# A nanobody on the strands of LSm3

The starting design was a nanobody modelled against the strands of LSm3, a U6 snRNA-associated Sm-like protein from Hanseniaspora.

Target: MSNNHTLDKKKNDLVPLDTLRLNLDMPVTVKLRDCRELRGTLQAFDNHCNLVLSDCVETVFKINDETDKIEILESNESEMLVVRGDNVLLLTT

Starting nanobody: QVQLQESGGGLVQAGGSLRLSCAASGSTLSDYHSTWYRQAPGKQREWVATMSDEGSPFYASSVEGRFTLSRDNAKNTVYLQMNSLKPEDTAVYYCNLWDKKASYWGQGTQVTVSS

Backbone model:
Amino acid sequence: MSNNHTLDKKKNDLVPLDTLRLNLDMPVTVKLRDCRELRGTLQAFDNHCNLVLSDCVETVFKINDETDKIEILESNESEMLVVRGDNVLLLTT
Amino acid sequence: QVQLQESGGGLVQAGGSLRLSCAASGSTLSDYHSTWYRQAPGKQREWVATMSDEGSPFYASSVEGRFTLSRDNAKNTVYLQMNSLKPEDTAVYYCNLWDKKASYWGQGTQVTVSS
């Protein structure tokens, strides 16, 4: 059996495929499991919820141990990114 | 020293097919994402399709169902099979090999679809 389970292993609990389809060609914000956030245009996705984003800004966050405040560690721009679906926590518009 | 050579463009009647090739030298193609863009005269460059470094294909909505990506690692070449061609597919098609650090471009291959 080519997929031995009823659910796509790369599909995140909070990002169903119908939601991705509704947001094609729209600006989205993607929160990742490793304290990063991406803002970009949703160009494409697959059945594993892997994403292609364009015109992206990546923000890396860290918690300051002395103040308990969330701080921006760095910010990066990319023309295009491929995002692994298993790293996606949340997609918002 | 990464070099990309596109080929396979030409003149075709509407409804016809072409297969574009992008052959890479100076690097291993599967270490990178491979993207096809196209640009028609007087228009902005348009994303067409991307093959991830892991081999997953993605397509723009305008070409999905008509265009198919494939990759031959032994020949270090990515292909774009273009079926059911329309006059609006007329453009110069560019191959782009990229990751977070680097981006390489070919010279382009002309595709012209007559009605």

Numbering runs sequentially along each chain, and residues are the nanobody's unless marked as the target's. In CDR2, F58 covered target A44, F45, D46, N50 and V52. CDR3's W98 lay along target M80, L81 and V82, flanked by H33 and the framework's Y37 and W47. Salt bridges joined R45 to target E79, E54 to target R84, and K100 to target E58, although K100 also sat near the target's positive R36.

Every structure and binding effect here was computed by a structure prediction model, and none was measured. Each step mutated the best design so far, the incumbent, and was compared with it.

## The CDR2 patch and its neighbours

Step 1, T50->N + F58->Y + K100->N, made predicted binding far weaker, and the model could no longer place the nanobody reliably. Neutral asparagine could not keep K100's salt bridge to target E58, and it suits the greasy target M80 beside position 50 poorly. Either may have contributed.

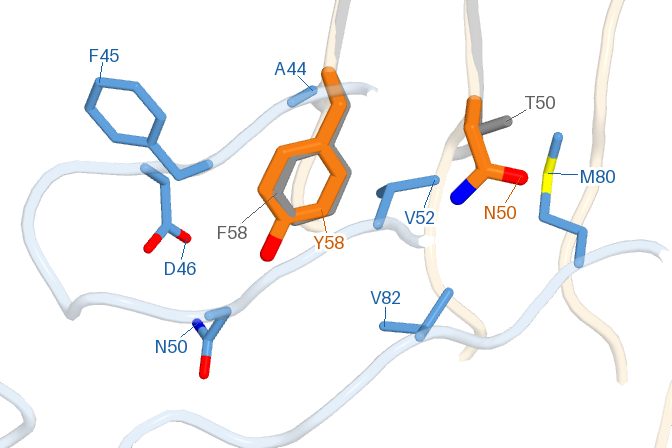
F58->Y and T50->N on the earlier pose near target A44, D46 and M80, with old side chains gray, new ones orange and target residues blue. Here and below, any dashes link polar atoms that lie close in one sampled model; the text goes by what most predictions agree on, which may be fewer bonds.

With H33->W + E54->Q + F58->I in step 2, predicted affinity fell sharply, leaving no trustworthy complex. The mutations enlarged the side chain on target V82, neutralized the partner of target R84 and removed a broad aromatic face.

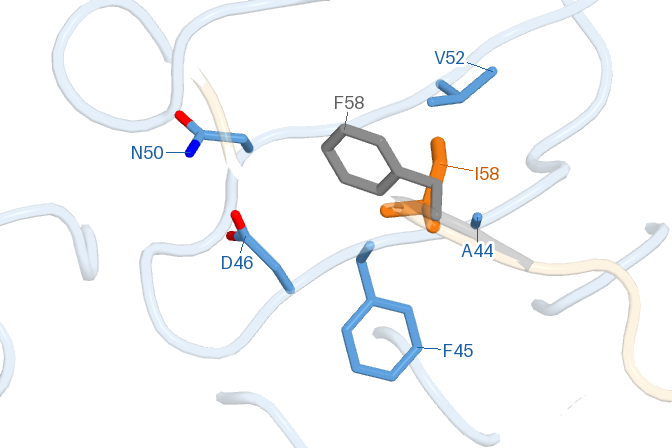
F58->I on the earlier pose, near target A44, F45 and V52.

Step 3 brought T35->K + E54->M + Y59->I and much weaker predicted binding, with the placement uncertain. CDR1's T35 had only grazed target M80, so a long, charged lysine may have been hard to accommodate there.

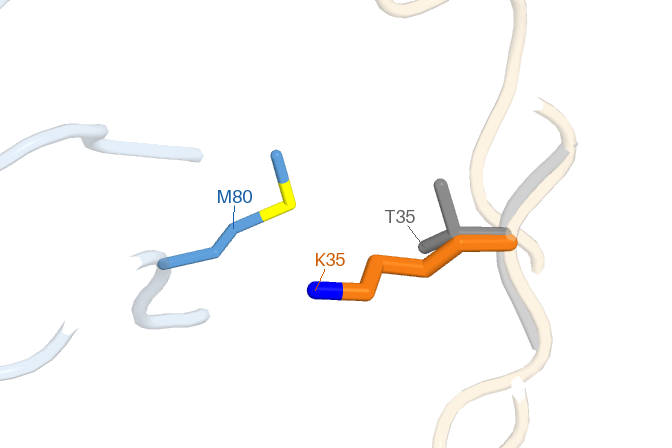
T35->K on the earlier pose, beside target M80.

For S52->T + F58->L + Y59->H, step 4, predicted affinity dropped steeply and no dependable pose emerged. S52 and Y59 had made only glancing contacts, so suspicion fell on leucine, which is hydrophobic but lacks phenylalanine's flat ring.

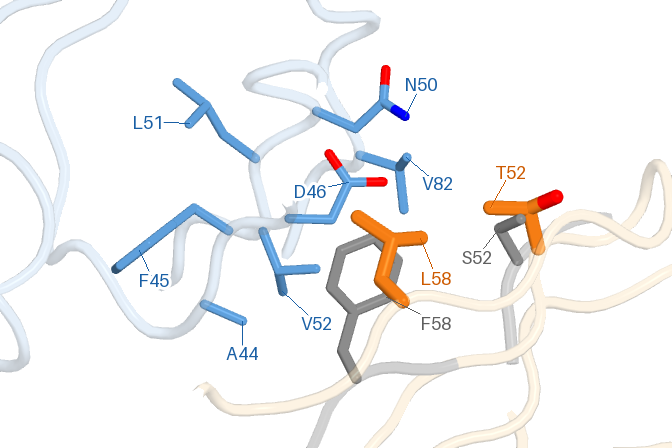
F58->L and S52->T near target A44, V52 and V82.

Step 5, H33->K + E54->Q + F58->L, also left predicted binding far weaker and the complex unresolved. Besides losing the ring and the salt bridge to target R84, it put a charge against the target's nonpolar V82.

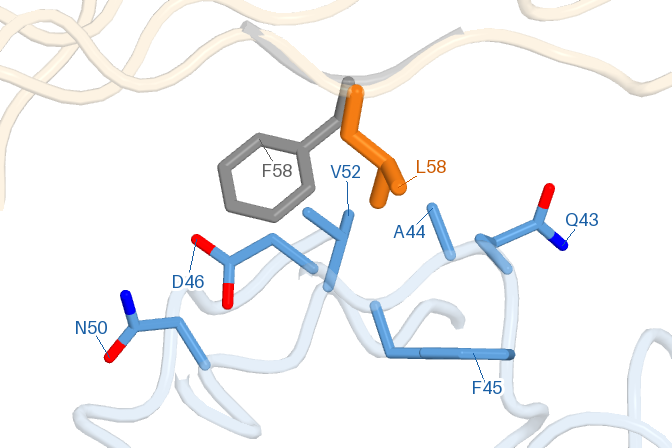
F58->L on the earlier pose, near target A44, F45 and V52.

## The CDR2 edge and CDR3

In step 6, Y59->V, predicted affinity rose. Tyrosine and valine both merely brushed target A44, so the contacts did not explain the gain. This design became the incumbent, carrying V59 forward.

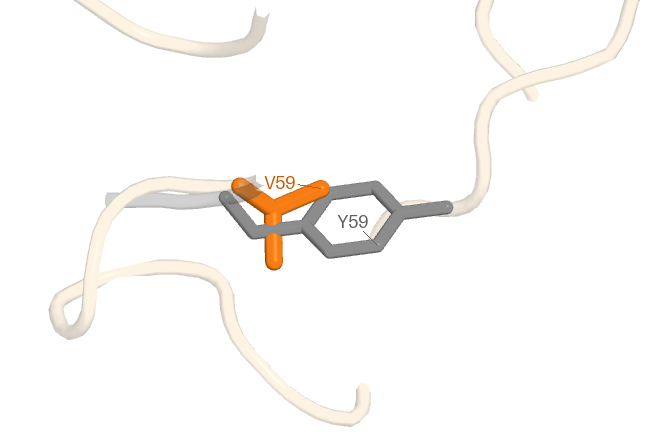
Y59->V, with no target residue close enough to be drawn.

Step 7 combined T35->S + E54->R + W98->M, and predicted binding was much weaker, without a credible arrangement. Arginine set a positive charge opposite target R84, a plausible repulsion, while methionine replaced the ring along target M80 to V82.

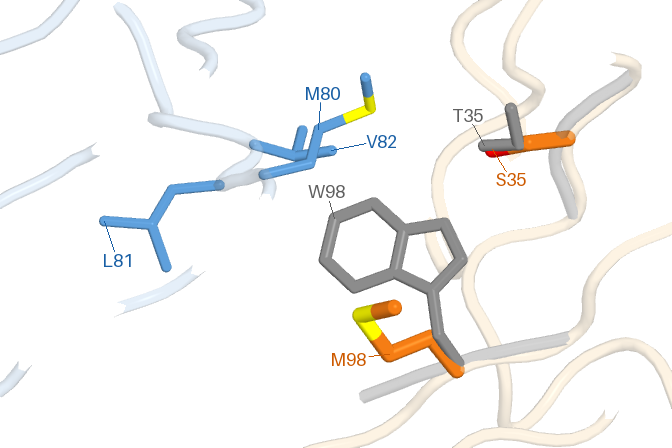
W98->M and T35->S on the earlier pose, near target M80, L81 and V82.

After S56->W + F58->G + K100->R in step 8, predicted affinity plunged and the docking became uncertain. Glycine stripped away the side chain covering the target's A44 patch, and bulky tryptophan replaced a serine that had skimmed target D46 and N50.

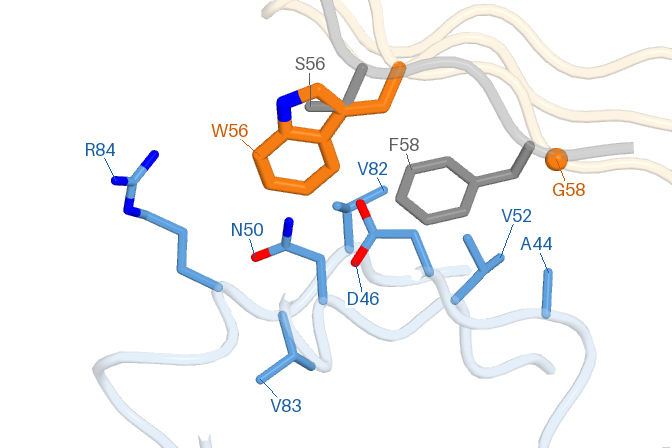
F58->G and S56->W near target D46, N50 and R84.

Step 9, T50->F + S52->M + F58->L, gave far weaker predicted binding and no settled pose. Two small residues near target V82 grew considerably, perhaps crowding that surface, while position 58 again lost its ring.

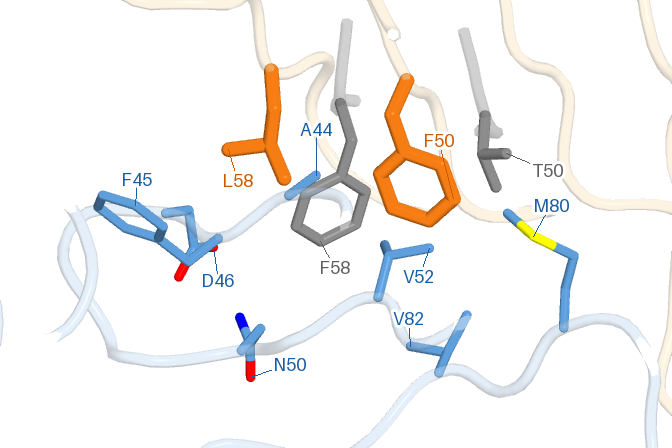
F58->L and T50->F near target V52, M80 and V82.

With H33->F + F58->N + K100->Y, step 10, predicted affinity fell a long way, and the model found no convincing fit. A small polar amide probably covered the target's A44 and V52 poorly, and tyrosine offered target E58 no charge.

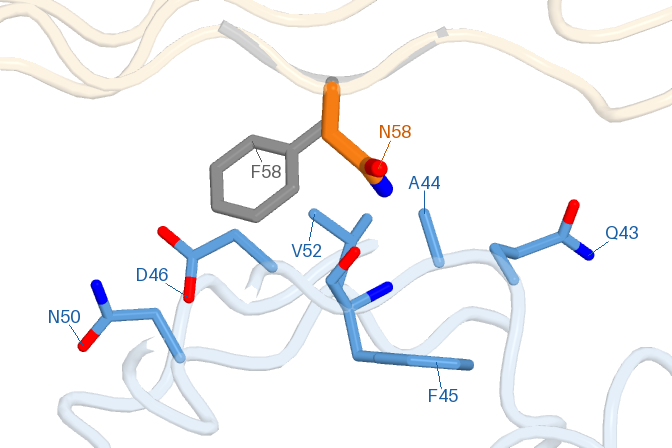
F58->N on the earlier pose, near target A44, D46 and V52.

## Position 58 and the charged rim

Step 11 was F58->Y, and predicted binding was essentially unchanged. Tyrosine kept most of the ring's packing and added a hydrogen bond to target D46, but the contact with target N50 and K100's salt bridge to target E58 disappeared. Gains and losses may have cancelled, and the incumbent stayed. Tyrosine by itself was thus unlikely to explain step 1.

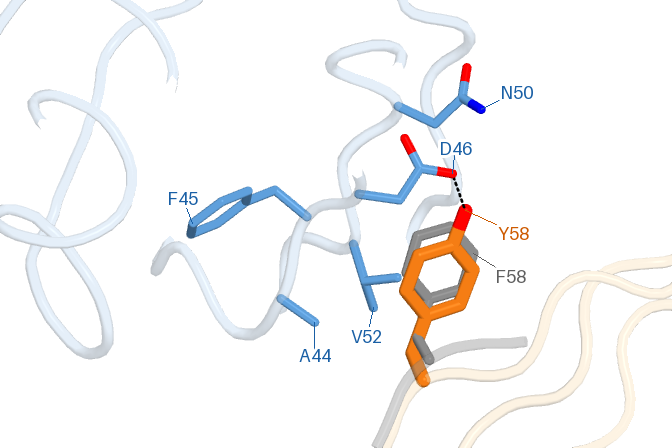
F58->Y near target A44, D46 and V52.

Under T50->E + F58->L + V59->D in step 12, predicted binding weakened greatly and the placement was unreliable. Along with the lost ring, a carboxylate beside target M80 and V82 may have been costly, since charges give up water reluctantly.

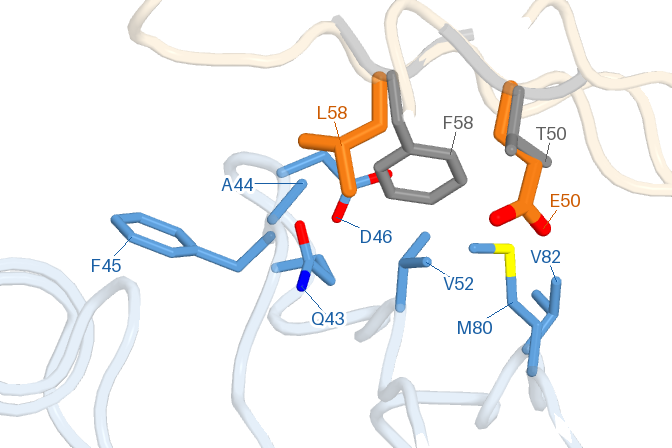
F58->L and T50->E on the earlier pose, near target V52, M80 and V82.

Step 13, T35->L + E54->S + F58->Y, sent predicted affinity far down, with no clear binding mode. Since tyrosine alone had been neutral, the likelier causes were a larger residue beside target M80 or a serine too short to engage target R84.

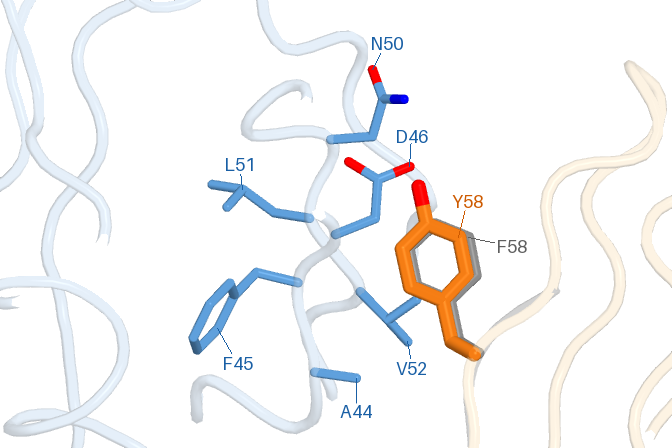
F58->Y on the earlier pose, near target A44, D46 and V52.

In step 14, E54->Y + F58->Y + K100->R, predicted binding was stronger. Y54 traded the salt bridge for packing on target V82 and R84; an aromatic ring can lie favorably against arginine. Y58 hydrogen-bonded to target D46, while R100 kept the bridge to target E58 and packed on target L81. Y37 gained contact with target E79, and W47 left target A44. Given step 11, the gain probably needed Y54, R100 or both. All three mutations entered the incumbent.

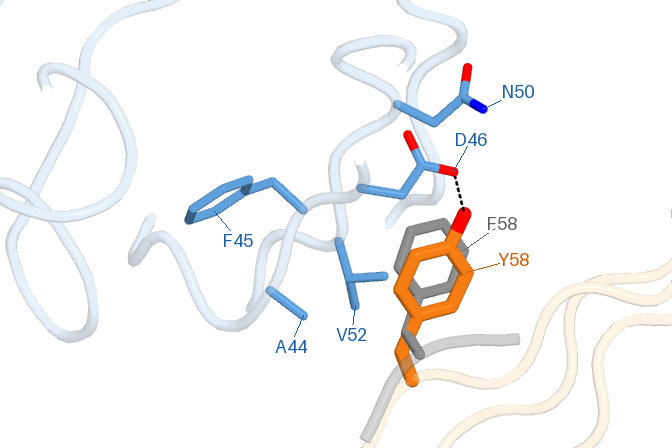
F58->Y beside target A44, F45, D46 and V52.

Step 15 tried T35->I + Y54->A + R100->L, and predicted affinity fell heavily, leaving the pose in doubt. Alanine removed the ring from target R84, and leucine could not pair with target E58.

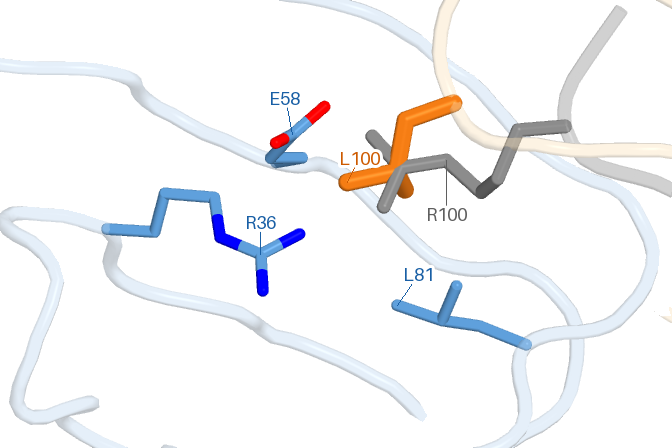
R100->L near target R36, E58 and L81.

With L29->I + Y54->D + Y58->F, step 16, predicted binding was far weaker. Position 29 had no steady target contact before or after. D54 formed a salt bridge with target R84 in place of tyrosine's packing, F58 regained target N50 but lost the hydrogen bond, and Y37 left target E79. Because the two rings at 58 had been about equal, this suggested that packing at 54 was worth more than a short acid's charge.

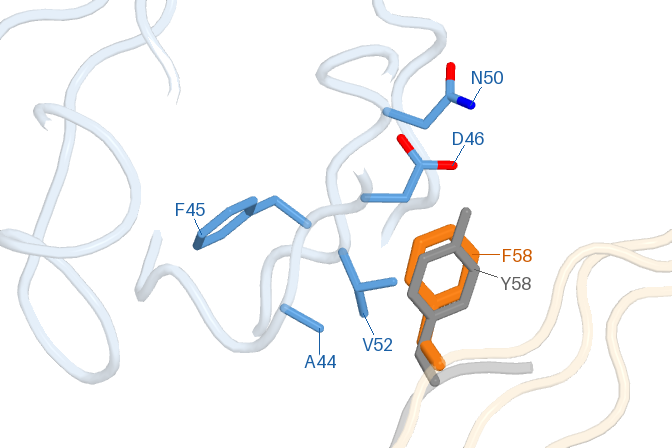
Y58->F near target D46, N50 and V52.

## The strand from target M80 to V82

Step 17, H33->L + W98->G + R100->Y, lowered predicted affinity drastically, and no reliable complex formed in the model. All three residues touching target L81 or V82 from CDR1 and CDR3 changed together, and the bridge to target E58 lost its positive partner, so no single cause stood out.

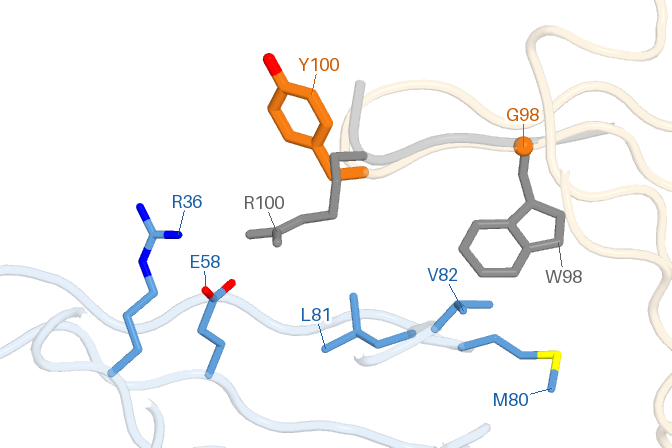
R100->Y and W98->G on the earlier pose, near target E58, M80 and L81.

For Y54->W + Y58->K + R100->A in step 18, predicted binding was much weaker and the orientation undetermined. Lysine might have paired with target D46, but offered no ring for target A44 and V52. Alanine also gave up the bridge to target E58.

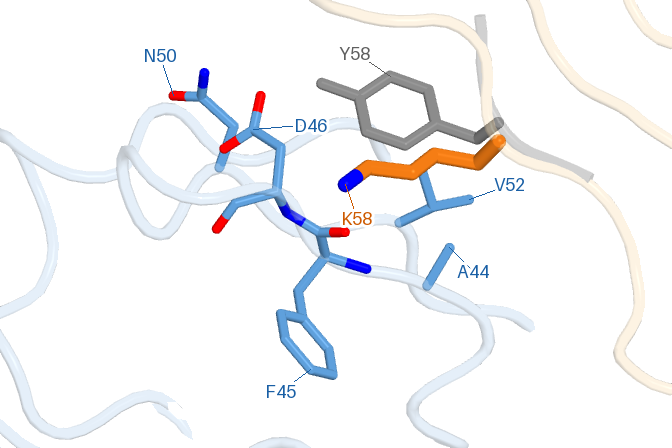
Y58->K on the earlier pose, near target A44, D46 and V52.

In step 19, T50->I + W98->A + A102->V, predicted affinity rose. Where threonine had only grazed target M80, isoleucine packed on target V52, M80 and V82. Neither A98 nor V102 touched the target steadily, and Y54 left target V82. However, H33 gained packing on target L81 and a hydrogen bond to the target's M80 backbone, and W47 hydrogen-bonded to target Q43. Removing tryptophan may have let H33 approach the strand while I50 supplied hydrophobic contact, though no mutation was tested alone. All three were kept.

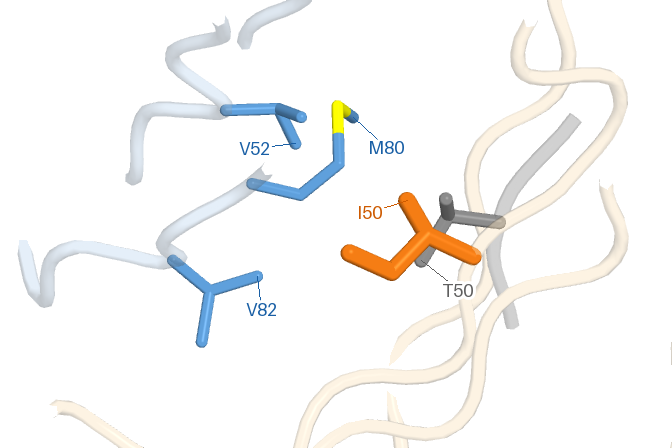
T50->I against target V52, M80 and V82.

## The whole interface

That design was the best overall, with a confidently modelled interface and far stronger predicted binding than the start. It carried T50->I + E54->Y + F58->Y + Y59->V + W98->A + K100->R + A102->V.

Final nanobody: QVQLQESGGGLVQAGGSLRLSCAASGSTLSDYHSTWYRQAPGKQREWVAIMSDYGSPYVASSVEGRFTLSRDNAKNTVYLQMNSLKPEDTAVYYCNLADRKVSYWGQGTQVTVSS

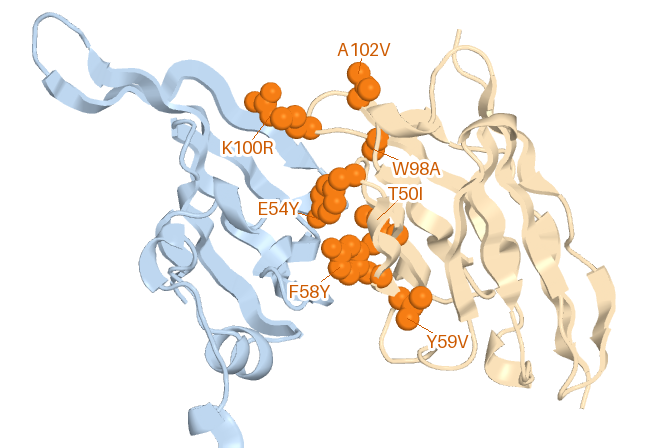
The final complex, with the target pale blue, the nanobody pale orange and side chains differing from the start as orange spheres.

The predictions favored an aromatic ring at 58, phenylalanine or tyrosine, over target A44, D46 and V52. They favored a branched hydrophobe, isoleucine, at 50 against target V52, M80 and V82, and tyrosine at 54 against target R84. Valine at 59 helped for reasons the contacts left open.

Along the target's M80 strand, the best model used H33's backbone hydrogen bond and packing from Y37 and W47; with I50 present, position 98 could be small. At the rim it used positive side chains: R45 for target E79, R100 for target E58 and E74, and K101 for target E74.

The predictions argued against nonaromatic residues at 58, neutral ones at 100, and charges at 33, 35 or 50 beside the target's hydrophobic strand. Those warnings all came from combined mutations, so they are less certain for any one position.